# A minibinder against human ABHD10

The target is the human mitochondrial palmitoyl-protein thioesterase ABHD10, and the binder is a 64-residue miniprotein. No binding was measured: all structures and outcomes here are computed predictions.

Target sequence: TSLSFLNRPDLPNLAYKKLKGKSPGIIFIPGYLSYMNGTKALAIEEFCKSLGHACIRFDYSGVGSSDGNSEESTLGKWRKDVLSIIDDLADGPQILVGSSLGGWLMLHAAIARPEKVVALIGVATAADTLVTKFNQLPVELKKEVEMKGVWSMPSKYSEEGVYNVQYSFIKEAEHHCLLHSPIPVNCPIRLLHGMKDDIVPWHTSMQVADRVLSTDVDVILRKHSDHRMREKADIQLLVYTIDDLIDKLSTIVN

Starting binder sequence: MRYYEELGEVEEIIEEPDDLDLEALIADYDQYDLVVRLHLIPVPDDSGERPRILLRVVADVYRE

This is the structural model for those sequences.
């Protein structure tokens, strides 16, 4: 697929790659400051191509090839980015596959577009996690982050050893938390998670499963998988889950 | 067909997700490269305040 841009009158343009195919389409929603050419995104596109199903990958505003400024990014703006992809690029019903923070945004998208979003797959779904982790910091560290305007979160997945998160991003994200009340999503949901995830506890997927209104929810755990879930067996589980949902949805529609 | 083979199944009723002691439930399968599927089925209780969860735990292994 080739790089394209979605022009938006009042928002930054979004870079995307769209594979044409049949419905349901699959939209991959990336994690924090992650982009559309990651291991899971490419594996999903390859799998969709083998089945003849449509697939969309994109970069959030302020990330990768998209316009915008990363220091001005907010969860709310990224939510609007996901909705723009659904509204302007997606044809027909969609399965959303959200990784980490993208799993948080996929829930918001399903709430906002219940007629377009026919199923969800989360991978290490980080619902509320950024806000929860920040609020659990000692008061002195929270004050330091506020004064500096940035939280340097330790991460073994970063080449610099940290992810820098703007304080303003954290404070805006507080308005988008979902786990404190029922989540009005009724479609089938599959929540994949590694039990060795030391970034987002796998119990977060259980909390999501508990809060959604859907009666067709599975939490699917790999005992030895980490946060990224990008080993061969993790990818096989992911594409198997996509295939299974496609089959389920075709039976229901017919 | 060749994706996953079921090793065992347990049904539990729990009050909250945090009540689940998953590691205890799957201890007998520790030698396998496990995939554990948890089917969360809300079961209304008579009080109407908090649904109980029927949790169906299926332990699988991927086989070719």
């Amino acid at each position: 697929t080739s790089l394209s841009f979605l022009n938006r009158p009042d928002l930054p343009n979004l870079a995307y790659k769209k594979l044409k195919g049949k419905s349901p389409g699959i939209i991959f929603i990336p994690g924090y400051l992650s982009y559309m050419n990651g291991t899971k995104a490419l594996a999903i596109e390859e799998f969709c191509k083998s089945l003849g199903h449509a697939c969309i990958r994109f970069d959030y505003s302020g990330v990768g090839s998209s316009d915008g400024n990363s220091e001005e990014s907010t969860l709310g703006k990224w939510r609007k980015d996901v909705l723009s992809i659904i509204d302007d690029l997606a044809d027909g019903p969609q399965i959303l596959v959200g990784s980490s923070l993208g799993g948080w945004l996929m829930l918001h998208a399903a709430i906002a577009r219940p007629e377009k979003v026919v199923a969800l797959i989360g991978v290490a779904t980080a619902a509320d996690t950024l806000v929860t982790k920040f609020n659990q910091l000692p008061v002195e560290l929270k004050k330091e982050v506020e004064m500096k305007g940035v939280w340097s979160m330790p991460s073994k997945y970063s080449e610099e050893g940290v992810y820098n998160v703007q304080y303003s991003f954290i404070k805006e994200a507080e308005h988008h938390c979902l786990l404190h009340s029922p989540i009005p999503v009724n479609c089938p949901i599959r929540l994949l998670h590694g039990m060795k995830d030391d970034i987002v506890p796998w119990h977060t997927s259980m909390q999501v499963a508990d809060r959604v209104l859907s009666t067709d929810v599975d939490v699917i755990l790999r005992k030895h998988s980490d946060h990224r879930m990008r080993e061969k067996a993790d990818i096989q589980l992911l594409v198997y889950t996509i295939d299974d949902l496609i089959d389920k949805l075709s039976t229901i529609v017919n | 067909m060749r994706y996953y083979e079921e090793l065992g199944e347990v049904e539990e009723i729990i009050e909250e997700p945090d009540d689940l002691d998953l590691e205890a439930l799957i201890a007998d399968y520790d030698q396998y490269d496990l995939v554990v599927r948890l089917h969360l089925i809300p079961v209304p209780d008579d009080s109407g305040e908090r649904p109980r969860i029927l949790l169906r735990v299926v332990a699988d292994v991927y086989r070719e």

The site centers on a target strand running from V217 to R222 and continuing into a loop at K223 and H224. On one side lie M195 and a helix bearing W202, M206 and D210; on the other is a helix bearing Q236, L237 and Y240. The binder's second strand, including L34 to L40, pairs with the target strand through backbone hydrogen bonds.

Residues numbered up to 64 belong to the binder, and higher numbers to the target. Each trial mutates the parent, the best design so far, and is compared with it.

1. Y62R replaces a tyrosine in the binder's third strand that rests against target Q236. Following Y62R, the binder is predicted to bind about as strongly as before, and the mutation is not kept. The arginine only grazes Q236 and Y240. Binder R2 gains salt bridges to D243 and D244, while L40 loses its backbone hydrogen bond to V217, so gains and losses may cancel.

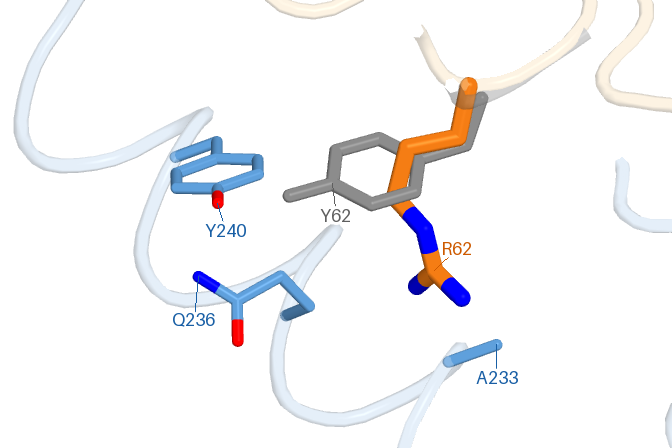
Y62R near A233, Q236 and Y240, with the old side chain in gray, the new one in orange and target residues in blue. Throughout, dashed lines are the polar contacts of just the one model drawn; only those that persist from model to model count as bonds in the text.

2. Y3N changes a loop tyrosine near the binder's N-terminus that lies against target Y240. The variant keeps its predicted affinity, and the parent stands. The asparagine still contacts Y240 and adds a hydrogen bond to it, which suggests that a small polar group can substitute for the ring here.

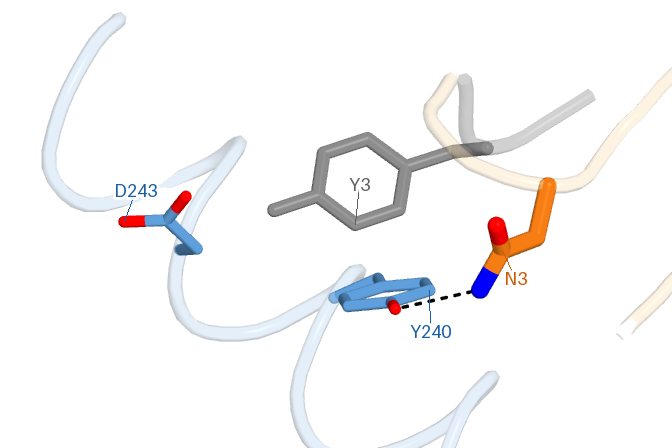
Y3N with target Y240 and D243.

3. V35T alters a valine of the pairing strand that sits against target R222. Once it is made, the binder is expected to grip the target about as tightly as the parent, which is retained. Threonine preserves the contact and adds a hydrogen bond to R222. It shares valine's size and branched shape, which may matter more here than polarity.

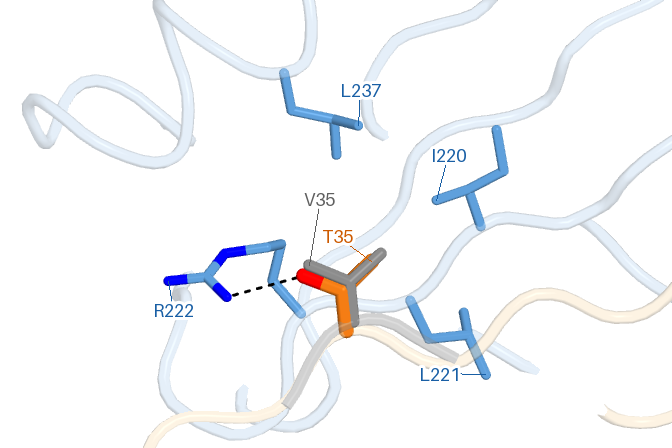
V35T with target I220, L221, R222 and L237.

4. L40F changes a leucine further along the same strand, which contacts target A209 and forms a backbone hydrogen bond with V217. The predicted effect on binding is strongly favorable, and the variant becomes the parent. F40 retains both interactions and also reaches M206 and V219. The larger ring probably fills a hydrophobic space between the target's helix and strand that leucine leaves partly empty. The gain comes despite binder R50 approaching the like-charged R211.

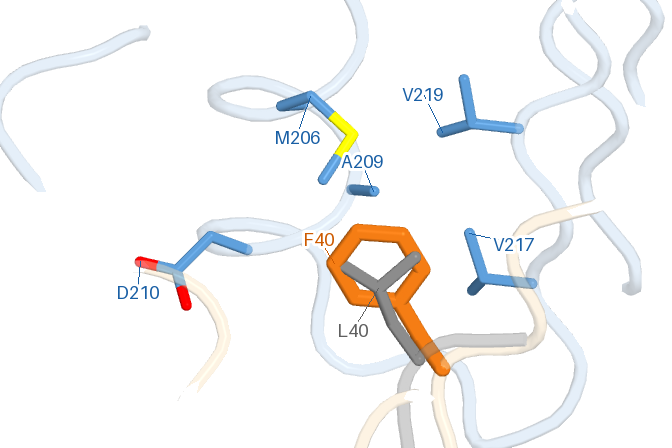
L40F with target M206, A209, D210, V217 and V219.

5. L34E replaces a leucine at the other end of the pairing strand, which lies against target K223 and shares a backbone hydrogen bond with it. Following L34E, the binder is predicted to bind much more weakly, and the mutation is discarded. The glutamate makes only marginal contact with L221, R222 and K223. The backbone bond disappears, as does the salt bridge from binder D33 to R222. Despite the positive charges nearby, a nonpolar side chain seems better able to hold this end of the strand in place.

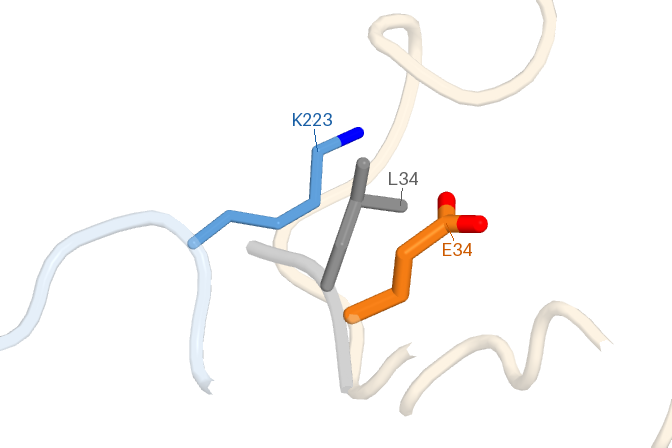
L34E with target K223.

6. D33N+L38Y changes a loop aspartate that forms a salt bridge with target R222, and a strand leucine that contacts M206, V219 and L221. The variant loses much of its predicted affinity and is dropped. N33 hydrogen-bonds to H224 instead. Y38 keeps the backbone bond to V219, but its side chain contacts only L221, and binder R50 loses a salt bridge to D210. The removed charge or a poor fit of the tyrosine could be responsible; this trial cannot separate them.

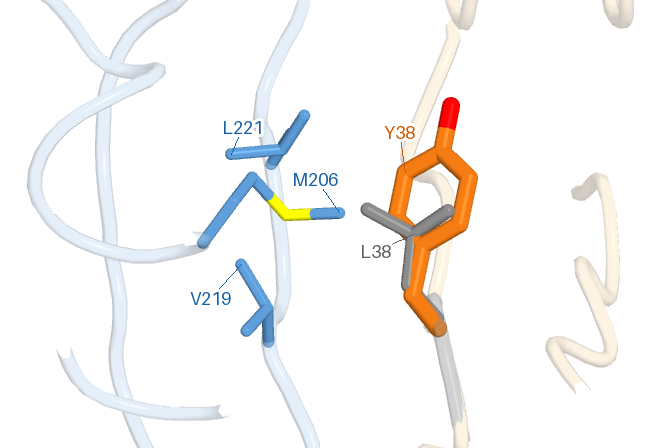
L38Y with target M206, V219 and L221.

7. D33T changes only the aspartate that pairs with target R222. With this mutation, the binder is expected to grip more loosely than the parent, which stays in place. Threonine hardly reaches R222, and binder V35 also loses contact with that arginine. In this parent, the salt bridge probably helps to hold the loop and adjoining strand against the target.

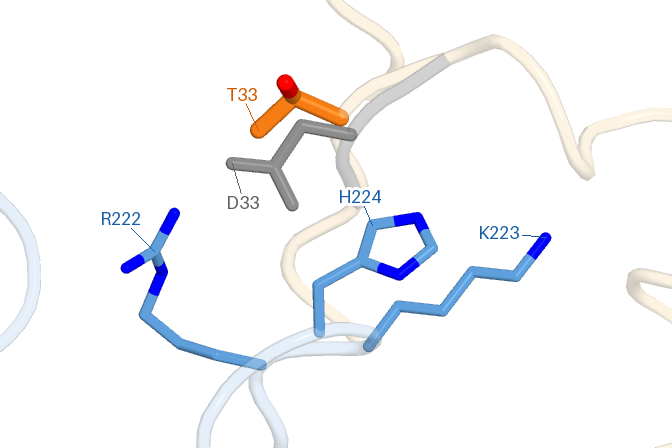
D33T with target R222, K223 and H224.

8. D30I replaces a loop aspartate that only brushes target K223 in the current parent. It has essentially no predicted effect on binding and is not adopted. I30 hydrogen-bonds to K223 through the backbone, and binder L20 gains contact with W202. The negative charge at this position appears dispensable.

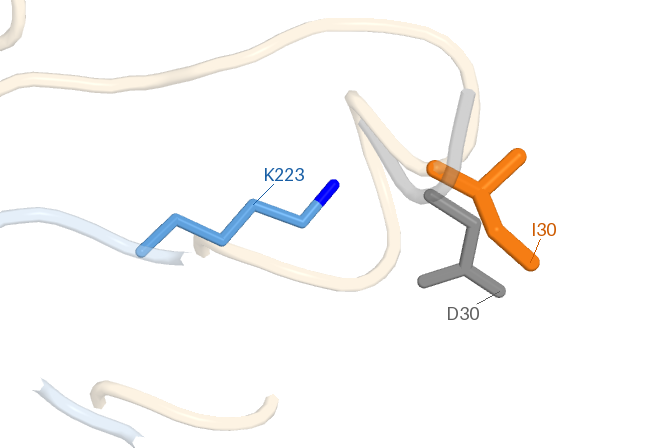
D30I with target K223.

9. M1H+L20M changes two loop residues, neither in consistent contact with the target. Following these mutations, the binder is predicted to bind more weakly, and both are discarded. Neither new residue makes consistent contact either, although binder E23 now meets W202. The contacts do not explain the loss.

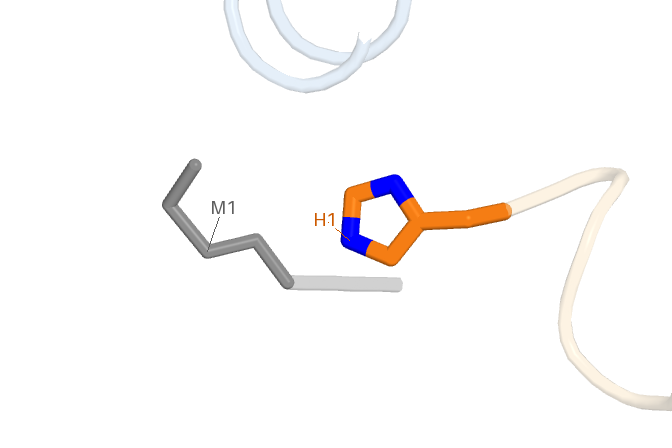
M1H, with the old binder laid onto the new pose and no target residue close enough to be drawn.

10. V35A+L38G shortens two side chains of the pairing strand: the valine against target R222 and the leucine against M206, V219 and L221. The variant loses much of its predicted affinity and is rejected. It has no reliably modelled position on the target, so no new contacts can be described. Both mutations remove nonpolar surface, and glycine also makes a strand more flexible. Either could plausibly undermine the pairing.

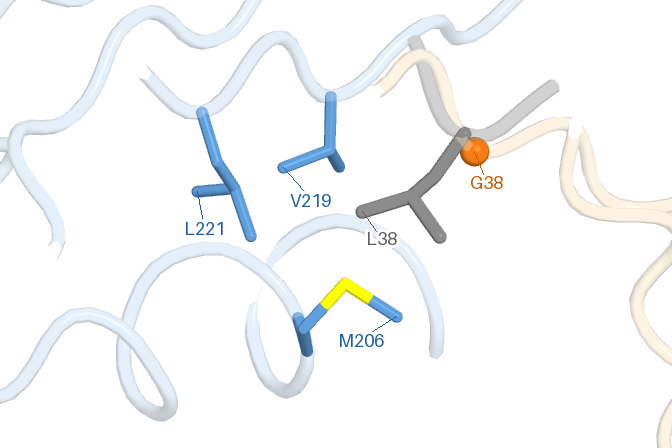
L38G with target M206, V219 and L221.

11. E23D+V35F changes a helix glutamate that grazes target M195, together with the valine against R222. Once both are made, the binder is expected to hold the target more loosely than the parent, and neither is kept. D23 remains marginal, whereas F35 contacts I220 and L237 as well as R222. More contact therefore need not mean better predicted binding. The ring may be too bulky here, though E23D could also contribute.

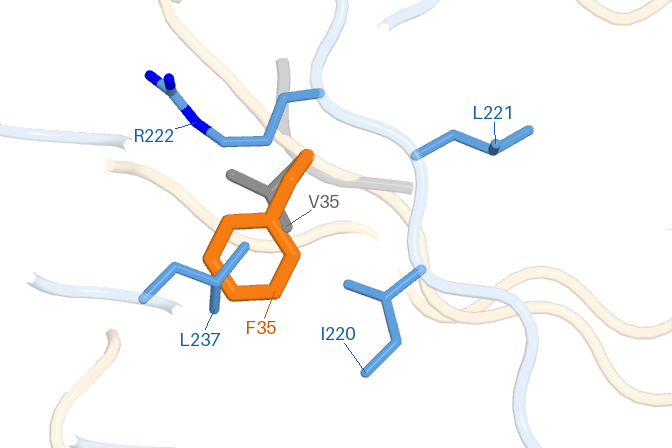
V35F with target I220, L221, R222 and L237.

12. Q31D+H39R changes a loop glutamine without consistent target contact, and a strand histidine that lies against target D218 and hydrogen-bonds to it. The predicted effect is favorable, and both mutations join L40F in the new parent. D31 only skims K223, and R39 only skims D218, but each places an opposite charge near its neighbor, which may help. Elsewhere, binder R2 gains salt bridges to D243 and D244 and M1 meets I220, while D33 and V35 lose their hold on R222 and I26 leaves M195. Neither mutation can be credited alone.

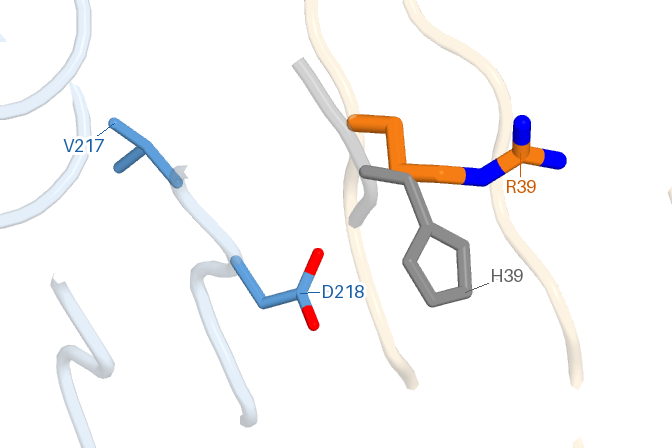
H39R with target V217 and D218.

13. L22I changes a leucine in the binder's helix that rests on target M195 and W202. Following L22I, the binder is predicted to bind about as strongly as before, and the parent is unchanged. Isoleucine keeps both contacts and adds L221, while binder I26 and V35 recover theirs with M195 and R222. This nonpolar patch appears to accept either isomer.

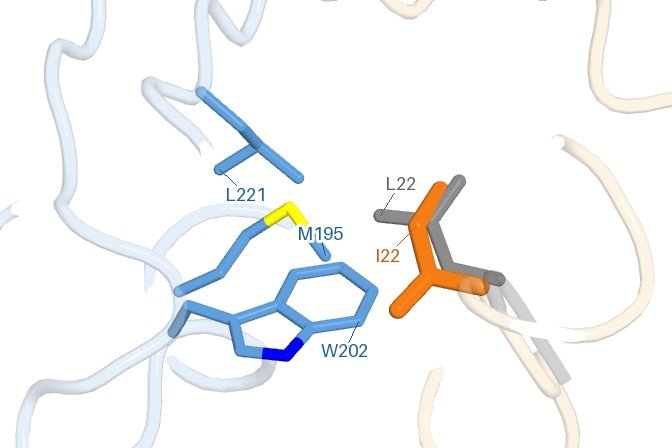
L22I with target M195, W202 and L221.

14. L38V shortens the leucine that contacts target M206, V219 and L221. The variant loses predicted affinity and is set aside. Valine keeps the backbone bond to V219, but its side chain contacts only M206. Binder P17 and D18 also part from Q207, and L20 from W202, although contacts with R222 return. Leucine seems to have the length and shape to span the target's helix and strand, consistent with the earlier paired mutations to tyrosine and glycine.

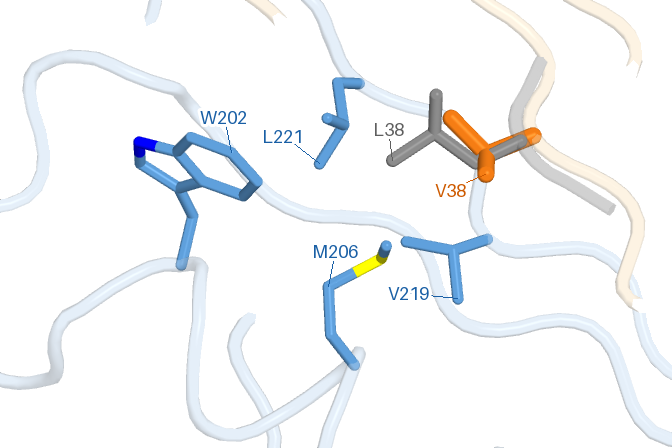
L38V with target W202, M206, V219 and L221.

15. V36F+R39A changes a valine whose backbone pairs with target L221, and the arginine near D218. With both in place, the binder is expected to grip far more loosely than the parent, and they are discarded. F36 keeps the backbone bond and contacts M195 and L221, while A39 is at the fringe of V217 and D218. The binder shifts on the target, and R2 loses its salt bridges to D243 and D244. The ring may force this shift, but removal of the positive charge could also matter.

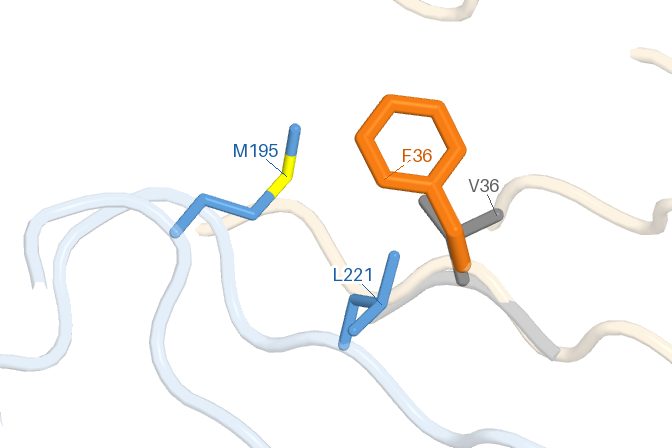
V36F with target M195 and L221.

16. Y29L replaces a loop tyrosine in slight contact with target K223. The predicted effect is unfavorable, so the tyrosine stays. Leucine makes no consistent target contact, and binder Y32 and L34 lose their contacts with H224 and K223. Y29 may act indirectly, supporting the loop that positions those residues.

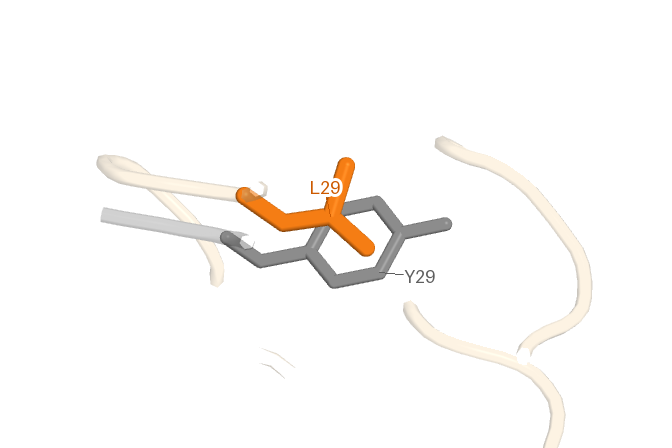
Y29L, with no target residue close enough to be drawn.

17. Y3W+D33P changes the tyrosine that rests on target Y240 and now hydrogen-bonds to D243, and the aspartate that now only grazes R222. Following these mutations, the binder is predicted to bind about as strongly as before, and neither is adopted. W3 lies against Y240, D243 and D244 without the hydrogen bond. P33 has no consistent target contact, and binder Y32 leaves H224. Unlike in trial 7, D33 has no salt bridge to lose, which may explain the tolerance, although the two mutations could offset each other.

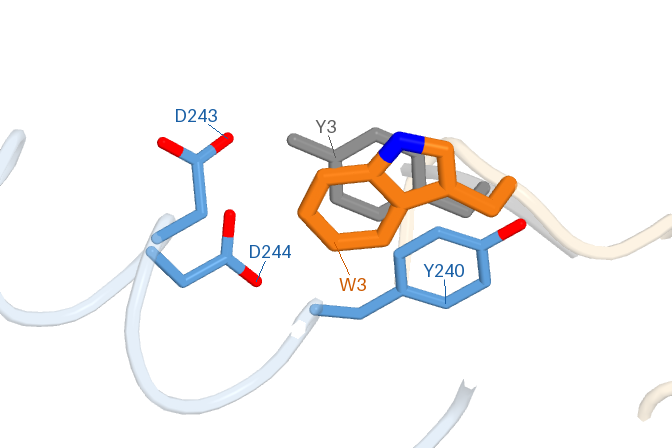
Y3W with target Y240, D243 and D244.

18. D31T replaces the aspartate in marginal contact with target K223. The variant keeps its predicted affinity, and the parent is retained. T31 makes no consistent contact. Binder D30 gains a backbone hydrogen bond to K223, while P17 leaves Q207 and Y32 leaves H224. The charge at position 31 thus seems unnecessary, which hints that H39R mattered more in trial 12 without establishing it.

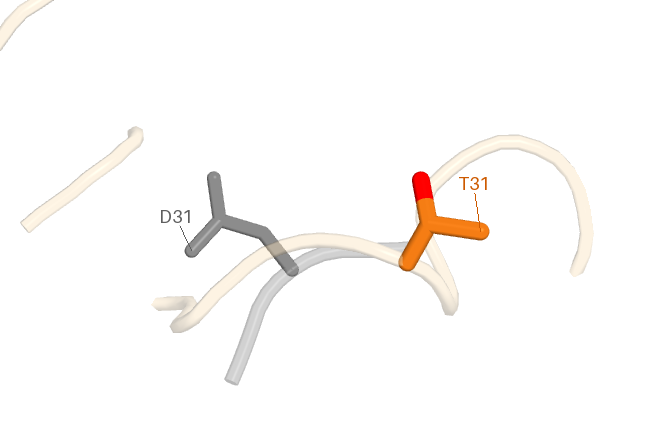
D31T, with the old binder laid onto the new pose and no target residue close enough to be drawn.

The best design is the trial 12 variant, carrying Q31D+H39R+L40F. It is predicted to bind much more strongly than the starting binder, and its interface is modelled with confidence.

Final binder sequence: MRYYEELGEVEEIIEEPDDLDLEALIADYDDYDLVVRLRFIPVPDDSGERPRILLRVVADVYRE

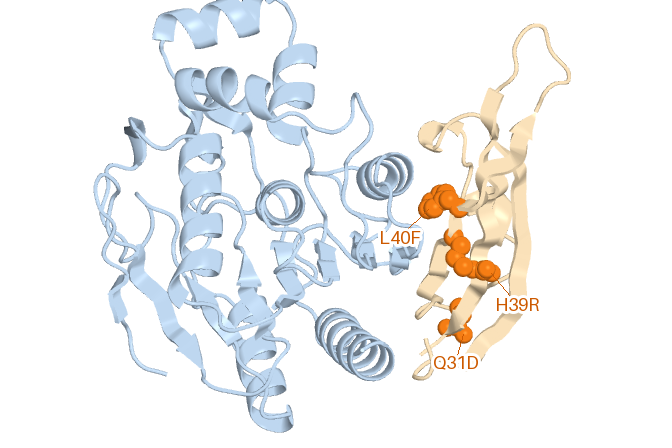
The whole final complex, with the target in pale blue, the binder in pale orange and side chains that differ from the start as orange spheres.

For this target, the predictions favor a binder strand whose backbone pairs through positions 34, 36 and 38 with target K223, L221 and V219, supported by well-fitted hydrophobic side chains. The clearest preferences are phenylalanine at 40, against M206, A209 and V219; leucine at 38, spanning M206, V219 and L221; and leucine over glutamate at 34. Position 35 accepts valine or threonine, and position 22 accepts leucine or isoleucine against M195 and W202.

Around this core, the favored design keeps Y29 in the loop preceding the strand and places R37 and R39 near target D218. Binder R2 forms salt bridges with D243, D244 and D247, and E64 with R222, although neither residue was mutated. Positions 3, 30, 31 and 62 tolerate the substitutions tried, and D33 seems to matter mainly when it pairs with R222.

The predictions argue against shortening L38, placing a negative charge at 34 or replacing Y29 with leucine. They also discourage aromatic rings at 35, 36 and 38, though that evidence comes only from paired mutations. Added bulk is favored at position 40, where the target appears to have room for it.